Engineer: A phenylalanine sits on a strand of our target, a GntR family transcriptional regulator from Streptosporangiales, in a site rich in arginine.

The target sequence is: MLDRDGPVPVYKQIAELIHEQIRRGELVDGDVIPSEAEMEAEYGVARLTARRAARELRELGLVHTVQGEGTFVGDGTTYRPRRKQLLRELIAQEIAERIHRRELKSNRPIPSEKSLMQQYGVAKMTVRQAVGLLRDQGYVFTVPHRGSYVRAPESWPKDARPQLDDREDGAIEHEGLEV

The starting minibinder, of 67 residues, is: QPMSEEELAEKIAELKALLEELREQGGSEEDIEEIEDFIEQLEEMPPGQDAEDLINVVRARLEELLQ

Structure prediction before any mutation:
Amino acid sequence: MLDRDGPVPVYKQIAELIHEQIRRGELVDGDVIPSEAEMEAEYGVARLTARRAARELRELGLVHTVQGEGTFVGDGTTYRPRRKQLLRELIAQEIAERIHRRELKSNRPIPSEKSLMQQYGVAKMTVRQAVGLLRDQGYVFTVPHRGSYVRAPESWPKDARPQLDDREDGAIEHEGLEV
Amino acid sequence: QPMSEEELAEKIAELKALLEELREQGGSEEDIEEIEDFIEQLEEMPPGQDAEDLINVVRARLEELLQ
Repeated sequence: MLDRDGPVPVYKQIAELIHEQIRRGELVDGDVIPSEAEMEAEYGVARLTARRAARELRELGLVHTVQGEGTFVGDGTTYRPRRKQLLRELIAQEIAERIHRRELKSNRPIPSEKSLMQQYGVAKMTVRQAVGLLRDQGYVFTVPHRGSYVRAPESWPKDARPQLDDREDGAIEHEGLEV
Repeated sequence: QPMSEEELAEKIAELKALLEELREQGGSEEDIEEIEDFIEQLEEMPPGQDAEDLINVVRARLEELLQ
């Protein structure tokens, strides 16, 4: 994974890992990348190394930072298209649809984090974010050390599909990068 | 409708009675430990929707095991 003794600085290696996620479509325009603290925890690096990795990605034009919000995929200098559905939202929506059609039954577990990672070909954090959305929406609850379980139907939203923002050209957010 | 502390205690007692039936039928040690863990978590929870959700999970699991 990381080569701490090799000729390539660790911060460049972290930047390349995130670049690969962008190339594979695991991170798309508008997605948030791991924070400096999350990079510290995930990669076992000092805060300054995580900061340099984020800076490297910005200098390469791959991400941009929105103060108070995080660092997002995309260079922030171009007109943003209509909002795309995030990968975690797509996964959460698919699981919600399986719940509504009773493929995943109430009072029973959803697939484990490992199983969901394998099914969707995504990192653990993406799965955790998707399950978090399901929890926030009232589809599941989490039992420590056991997993997440489907709630009774009374807790579910009526509609499993998120409303996509279909605004016309120029109606998207004007939250472009500010320096 | 929020449940009372008495209602929660009654529901936990019902689950414990079903667990005893499982023990008497010779339920596996792994299954018994699973149910015991759920009940221990329930005993640490305040009354409310989260407790109701877990009770429903435990009841469904016990009904499956007692078939």

How do they meet?

Analyst: All structures and binding effects here are computed predictions, with no experimental measurement behind them. That phenylalanine is the target's Phe141, which lies on strands with Val143, Arg146 and Tyr149, while loops supply Asn107, Arg108, Pro144 and Arg151. The binder faces them with its second and third helices. Every residue numbered above 100 is the target's.

Engineer: What does changing the binder's Gln41 to Arg do?

Analyst: Gln41, in helix 2, hydrogen-bonds to the backbone of the target's Pro144. The modelled interaction gets stronger, and this design becomes the running best. Arg41 keeps that bond and also lies against Val143. The added packing probably outweighs having a positive charge near Arg146.

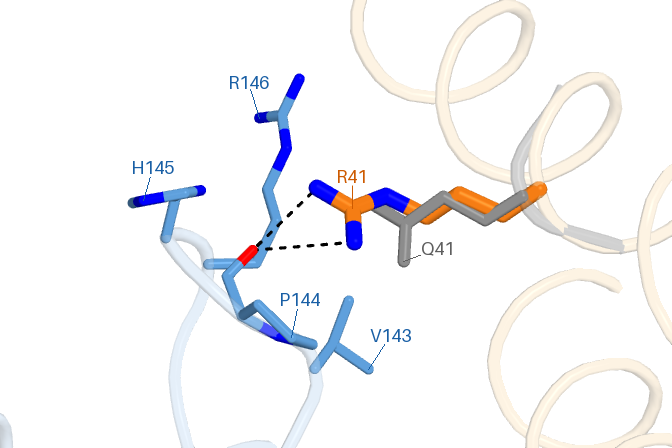
Gln41 to Arg, with the old side chain gray, the new one orange, and the target's Val143, Pro144, His145 and Arg146 blue. Dashes in these pictures mark polar contacts in a single prediction; the description keeps to bonds found in a majority of the models.

Engineer: How about Asp53 to Trp, Leu54 to Ile and Val57 to Ser, in helix 3?

Analyst: All three original residues touch the target's Phe141. Asp53 also forms a salt bridge with Arg151, and Val57 meets Asn107 and Tyr149. This design is far less likely to bind, by the model. No reliable pose emerges, though losing both an acid and a nonpolar contact is a plausible cause.

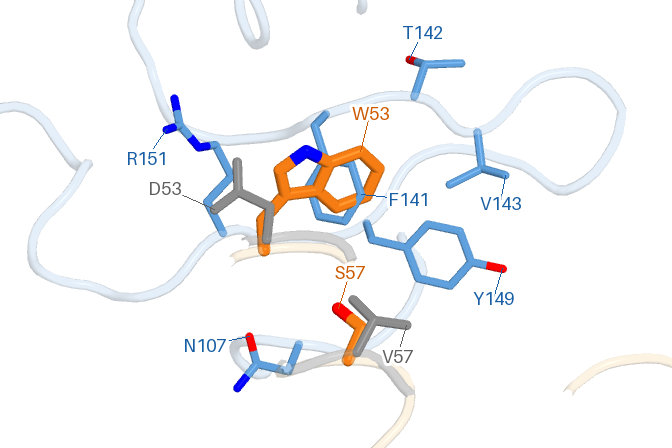
Asp53 to Trp and Val57 to Ser, overlaid on the earlier pose near the target's Asn107, Phe141, Tyr149 and Arg151.

Engineer: And Glu34 to Lys, Phe38 to Tyr and Arg61 to Lys?

Analyst: In helix 2, Glu34 rests against the target's Arg146, and Phe38 against Val143 and Arg146. Arg61, in helix 3, has no lasting contact. The combination is predicted to be very harmful, and its placement is uncertain. Lys34 might repel Arg146, but its effect isn't isolated.

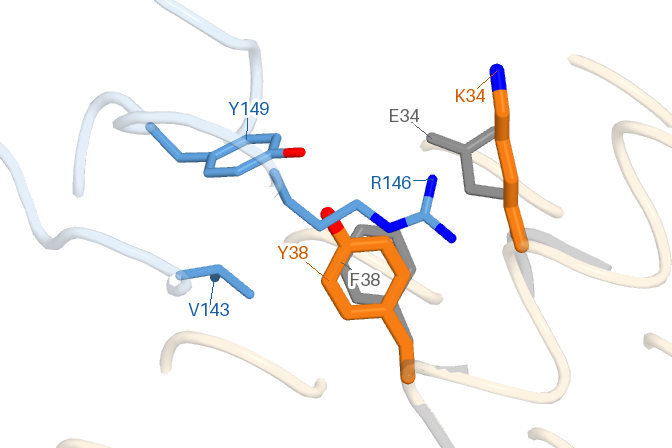
Phe38 to Tyr and Glu34 to Lys, overlaid on the earlier pose beside the target's Val143, Arg146 and Tyr149.

Engineer: What comes of Phe38 to Arg, Asp53 to Met and Ala60 to Tyr?

Analyst: Phe38 covers Val143 and Arg146, Asp53 meets Phe141 and Arg151, and Ala60, in helix 3, grazes Asn107 and Arg108. The design is far inferior by the score, with no dependable pose. Removing an acid and adding a base probably suits this positive surface poorly.

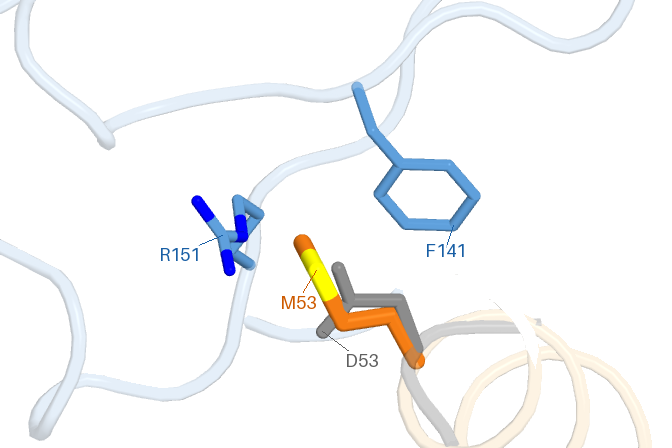
Asp53 to Met, overlaid on the earlier pose by the target's Phe141 and Arg151.

Engineer: What about Arg41 to Met, Gly48 to Ser and Glu52 to Arg?

Analyst: Arg41 contacts Val143 and the Pro144 backbone, while Gly48 in a loop and Glu52 in helix 3 have no steady target partner. The modelled interaction gets weaker. Met41 still touches Val143 but cannot donate the hydrogen bond. The binder's Asp37 also stops packing against Arg146, and Leu54 against Phe141. Any of these losses could contribute.

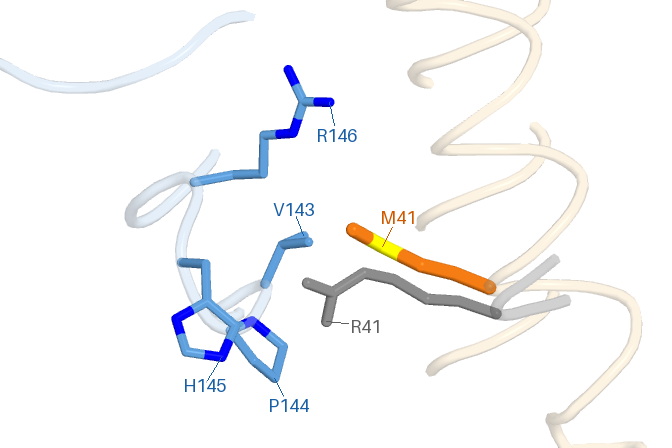
Arg41 to Met beside the target's Val143, Pro144 and Arg146.

Engineer: How does Glu64 to Asp fare?

Analyst: Glu64, in helix 3, forms a salt bridge with the target's Arg108. The substitution is expected to enhance affinity and joins Arg41 in the running best. Asp64 makes the same bridge, so the contacts don't explain the gain. Perhaps a shorter side chain gives up less freedom on pairing.

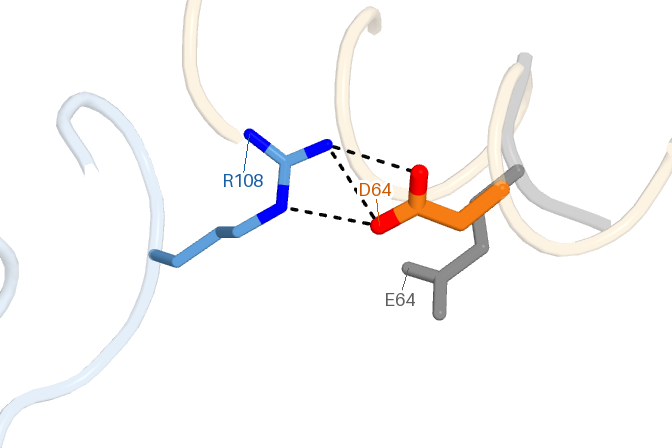
Glu64 to Asp beside the target's Arg108.

Engineer: What happens with Arg41 to Gln, Leu54 to Arg and Asn56 to Asp?

Analyst: Arg41 engages Val143 and Pro144. In helix 3, Leu54 now only brushes Phe141 and Val143, and Asn56 skims Asn107 and Ala152. By the model, binding becomes much less likely, and no pose is trustworthy. Besides undoing an earlier gain, the design puts a charge by a nonpolar patch, which may be costly.

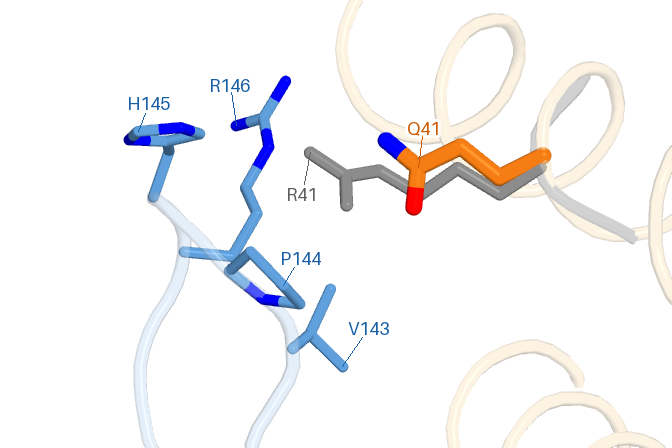
Arg41 to Gln, overlaid on the earlier pose near the target's Val143, Pro144 and Arg146.

Engineer: And Asp37 to Glu, Leu54 to Met and Asp64 to Glu?

Analyst: Asp37, in helix 2, packs against Arg146 and pairs with its charge. Leu54 grazes Phe141 and Val143, and Asp64 bridges to Arg108. Together these substitutions are expected to reduce affinity sharply. Met54 settles against Val143, but Glu37 keeps only its salt bridge and Glu64 scarcely meets Arg108. The longer acids may fit less well, although Glu64 does make its bridge in an earlier design.

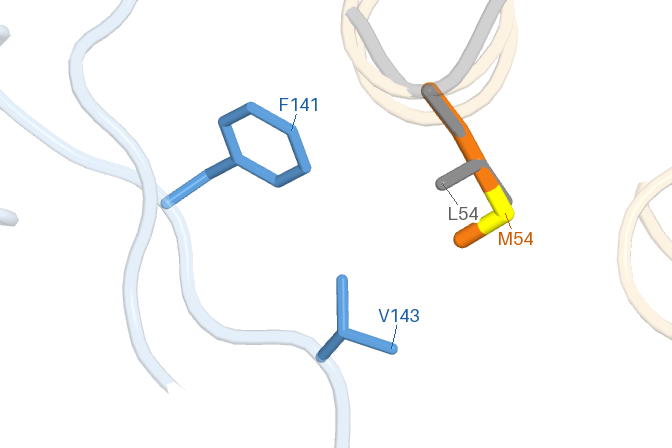
Leu54 to Met beside the target's Phe141 and Val143.

Engineer: What do Glu34 to Gln, Ile35 to Val and Val58 to Thr do?

Analyst: Glu34 lies against Arg146, whereas Ile35 in helix 2 and Val58 in helix 3 make no consistent target contact. The set is predicted to be helpful, and all three enter the running best. Gln34 still lies against Arg146 and the others gain no partner, so the contacts reveal neither the reason nor which substitution matters.

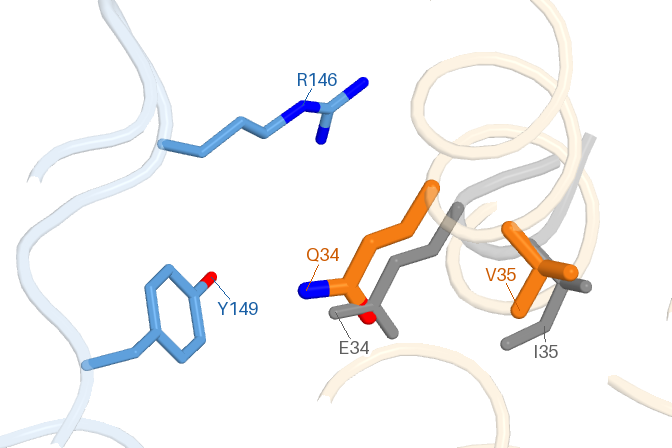
Glu34 to Gln and Ile35 to Val, with the target's Arg146 and Tyr149.

Engineer: How about Glu5 to Leu, Pro46 to Arg and Gln49 to Pro?

Analyst: Glu5 in helix 1 and Pro46 in a loop lack steady contacts, and Gln49 in helix 3 brushes Arg151. By the score, this design is inferior. None of the new residues holds on to the target. Changing where the prolines sit might disturb the entry into helix 3.

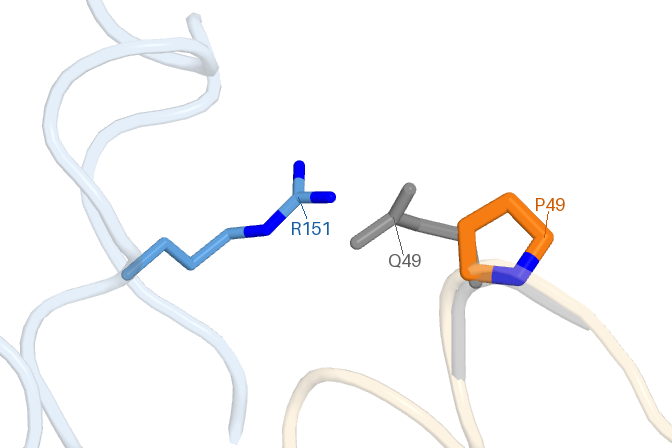
Gln49 to Pro near the target's Arg151.

Engineer: What does Asp53 to Trp do alone?

Analyst: Asp53 packs against Phe141 and Arg151 and forms a salt bridge with the latter. The modelled interaction gets far weaker, leaving no credible pose. This substitution is thus damaging by itself, probably through lost charge pairing, added bulk or both.

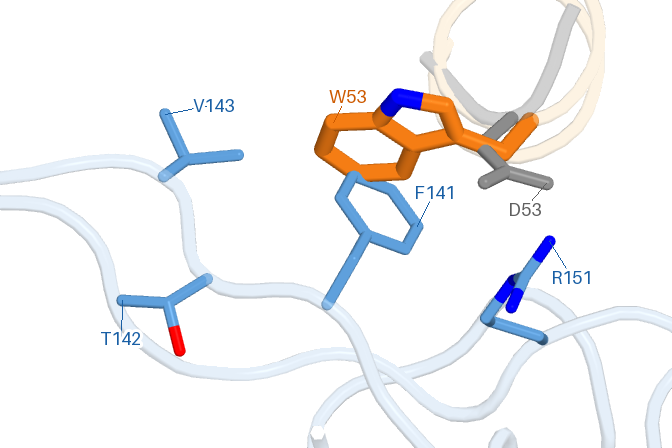
Asp53 to Trp, overlaid on the earlier pose by the target's Phe141, Val143 and Arg151.

Engineer: And Arg23 to Lys?

Analyst: Arg23, in helix 1, has no regular contact with the target. The swap is predicted to be harmless but offers no clear gain, so the running best keeps Arg23. Lys23 has no partner either and preserves the charge, which likely explains the tie.

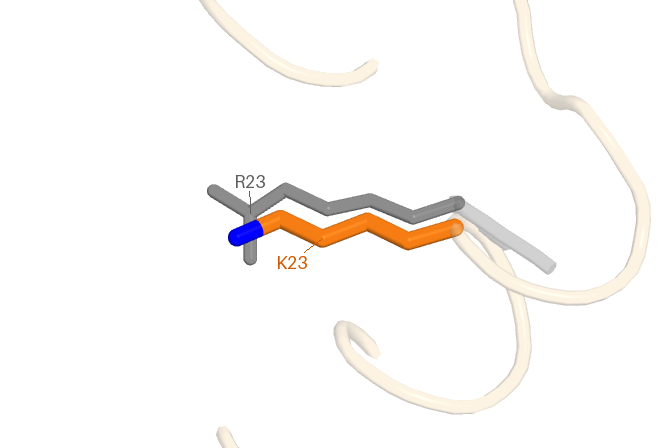
Arg23 to Lys, with no target residue near enough to draw.

Engineer: What comes of Glu5 to Leu, Ala17 to Gly and Gln34 to Glu?

Analyst: Gln34 touches Arg146, while the two helix 1 residues have no stable contact. This design is expected to reduce affinity. Glu34 touches Arg146 too, so the contacts offer no explanation. Glycine might destabilize helix 1, but its effect isn't separated from the others.

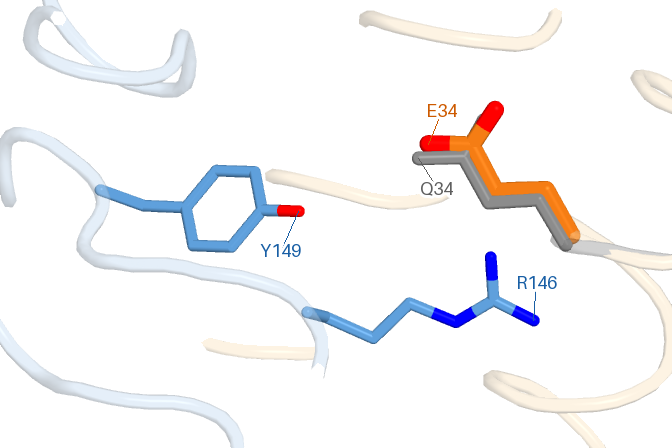
Gln34 to Glu near the target's Arg146 and Tyr149.

Engineer: What about Glu33 to Asp, Arg41 to Gly and Asn56 to Gln?

Analyst: Glu33, in helix 2, skims Arg146, Arg41 holds Val143 and Pro144, and Asn56 grazes Asn107. The result is far inferior by the score. Gly41 hardly reaches those partners, Asp33 and Gln56 lose contact, and the binder shifts. Its Gln34 and Phe38 leave Arg146, the former bonding to the Asn107 backbone and the latter meeting Phe141 and Tyr149, while Asp53 comes off Phe141. Arg41 may help anchor the original pose.

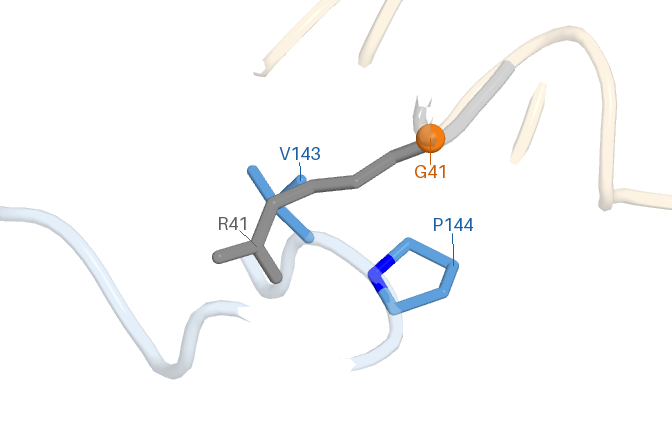
Arg41 to Gly by the target's Val143 and Pro144, with the old binder overlaid on the new pose.

Engineer: How do Glu33 to Lys, Leu54 to Phe and Asn56 to Ile fare?

Analyst: The existing contacts are light: Glu33 with Arg146, Leu54 with Phe141 and Val143, and Asn56 with Asn107. The set is predicted to be very harmful. Without a reliable pose, repulsion at position 33 and crowding at 54 are only guesses.

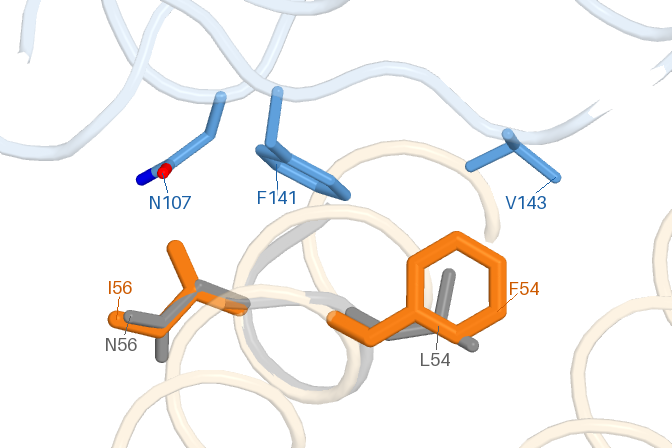
Leu54 to Phe and Asn56 to Ile, overlaid on the earlier pose near the target's Asn107, Phe141 and Val143.

Engineer: What does Phe38 to Tyr do by itself?

Analyst: Phe38 sits against Val143 and Arg146. The design is less likely to bind, by the model. Tyr38 stays on Arg146 and gains a hydrogen bond to Tyr149 but loses Val143, suggesting that the nonpolar contact is worth more than the new bond.

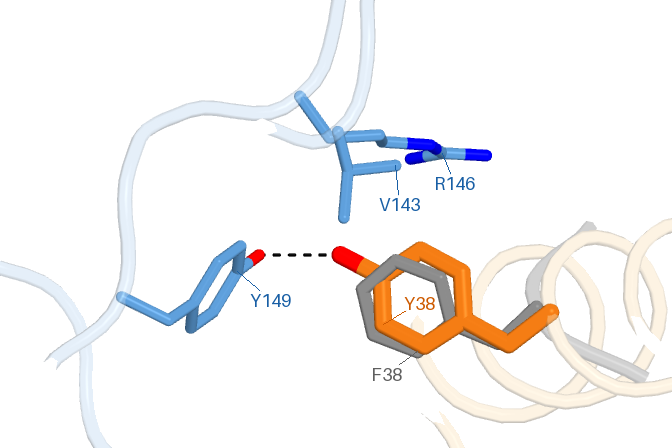
Phe38 to Tyr among the target's Val143, Arg146 and Tyr149.

Engineer: And Asp53 to Tyr?

Analyst: Asp53 lies against Phe141 and pairs with Arg151. The substitution is expected to reduce affinity greatly, and the binder can't be placed with confidence. As with tryptophan, a large neutral ring seems a poor replacement for a small acid.

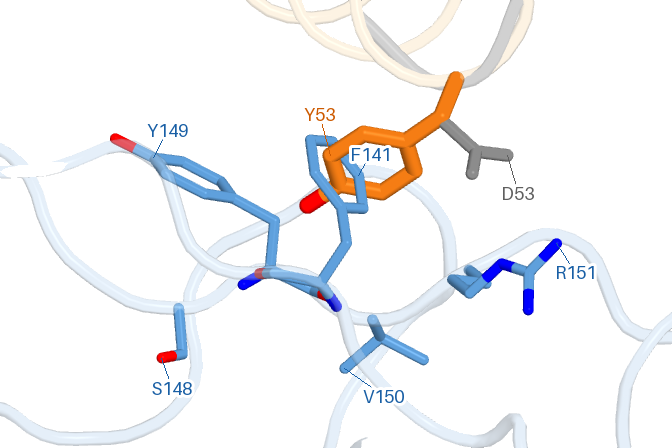
Asp53 to Tyr, overlaid on the earlier pose near the target's Phe141, Tyr149 and Arg151.

Engineer: Which design is best overall?

Analyst: The one carrying Gln41 to Arg, Glu64 to Asp, Glu34 to Gln, Ile35 to Val and Val58 to Thr. It is far superior to the start by the score, and its interface is predicted with confidence.

Its sequence is: QPMSEEELAEKIAELKALLEELREQGGSEEDIEQVEDFIERLEEMPPGQDAEDLINVTRARLEDLLQ

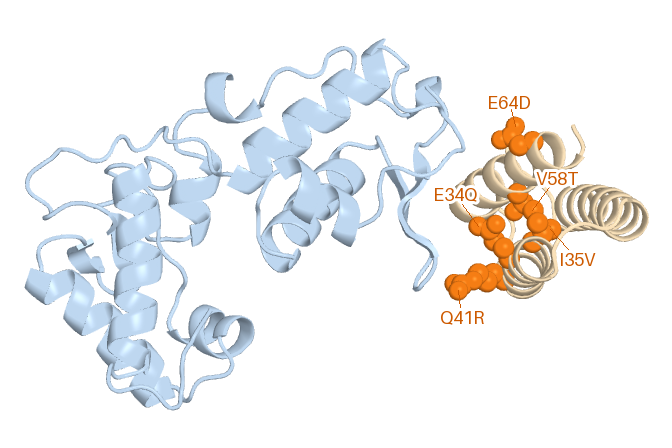
The final complex, with the target pale blue, the binder pale orange and the side chains that differ from the start as orange spheres.

Engineer: What does this target want from a binder?

Analyst: The predictions favor nonpolar packing on the target's strands, with short acids meeting its arginines. On helix 2, that means Phe38 against Val143 and Arg146, Gln34 and Asp37 at Arg146, and a long hydrogen-bond donor, Arg41, reaching across Val143 to the Pro144 backbone. On helix 3, it means Asp53 at Phe141 and Arg151, Asp64 at Arg108, and Val57 against Asn107, Phe141 and Tyr149. Single substitutions support the choices at binder positions 38, 41, 53 and 64, while the rest depend on contacts and grouped changes.

The predictions disfavor large aromatics at 53 and tyrosine at 38. Less certainly, they argue against losing the hydrogen bond at 41 and against positive charges at 33, 34, 38 or 54. Arg41 suggests that a positive charge can suit this site when it brings packing and a hydrogen bond with it.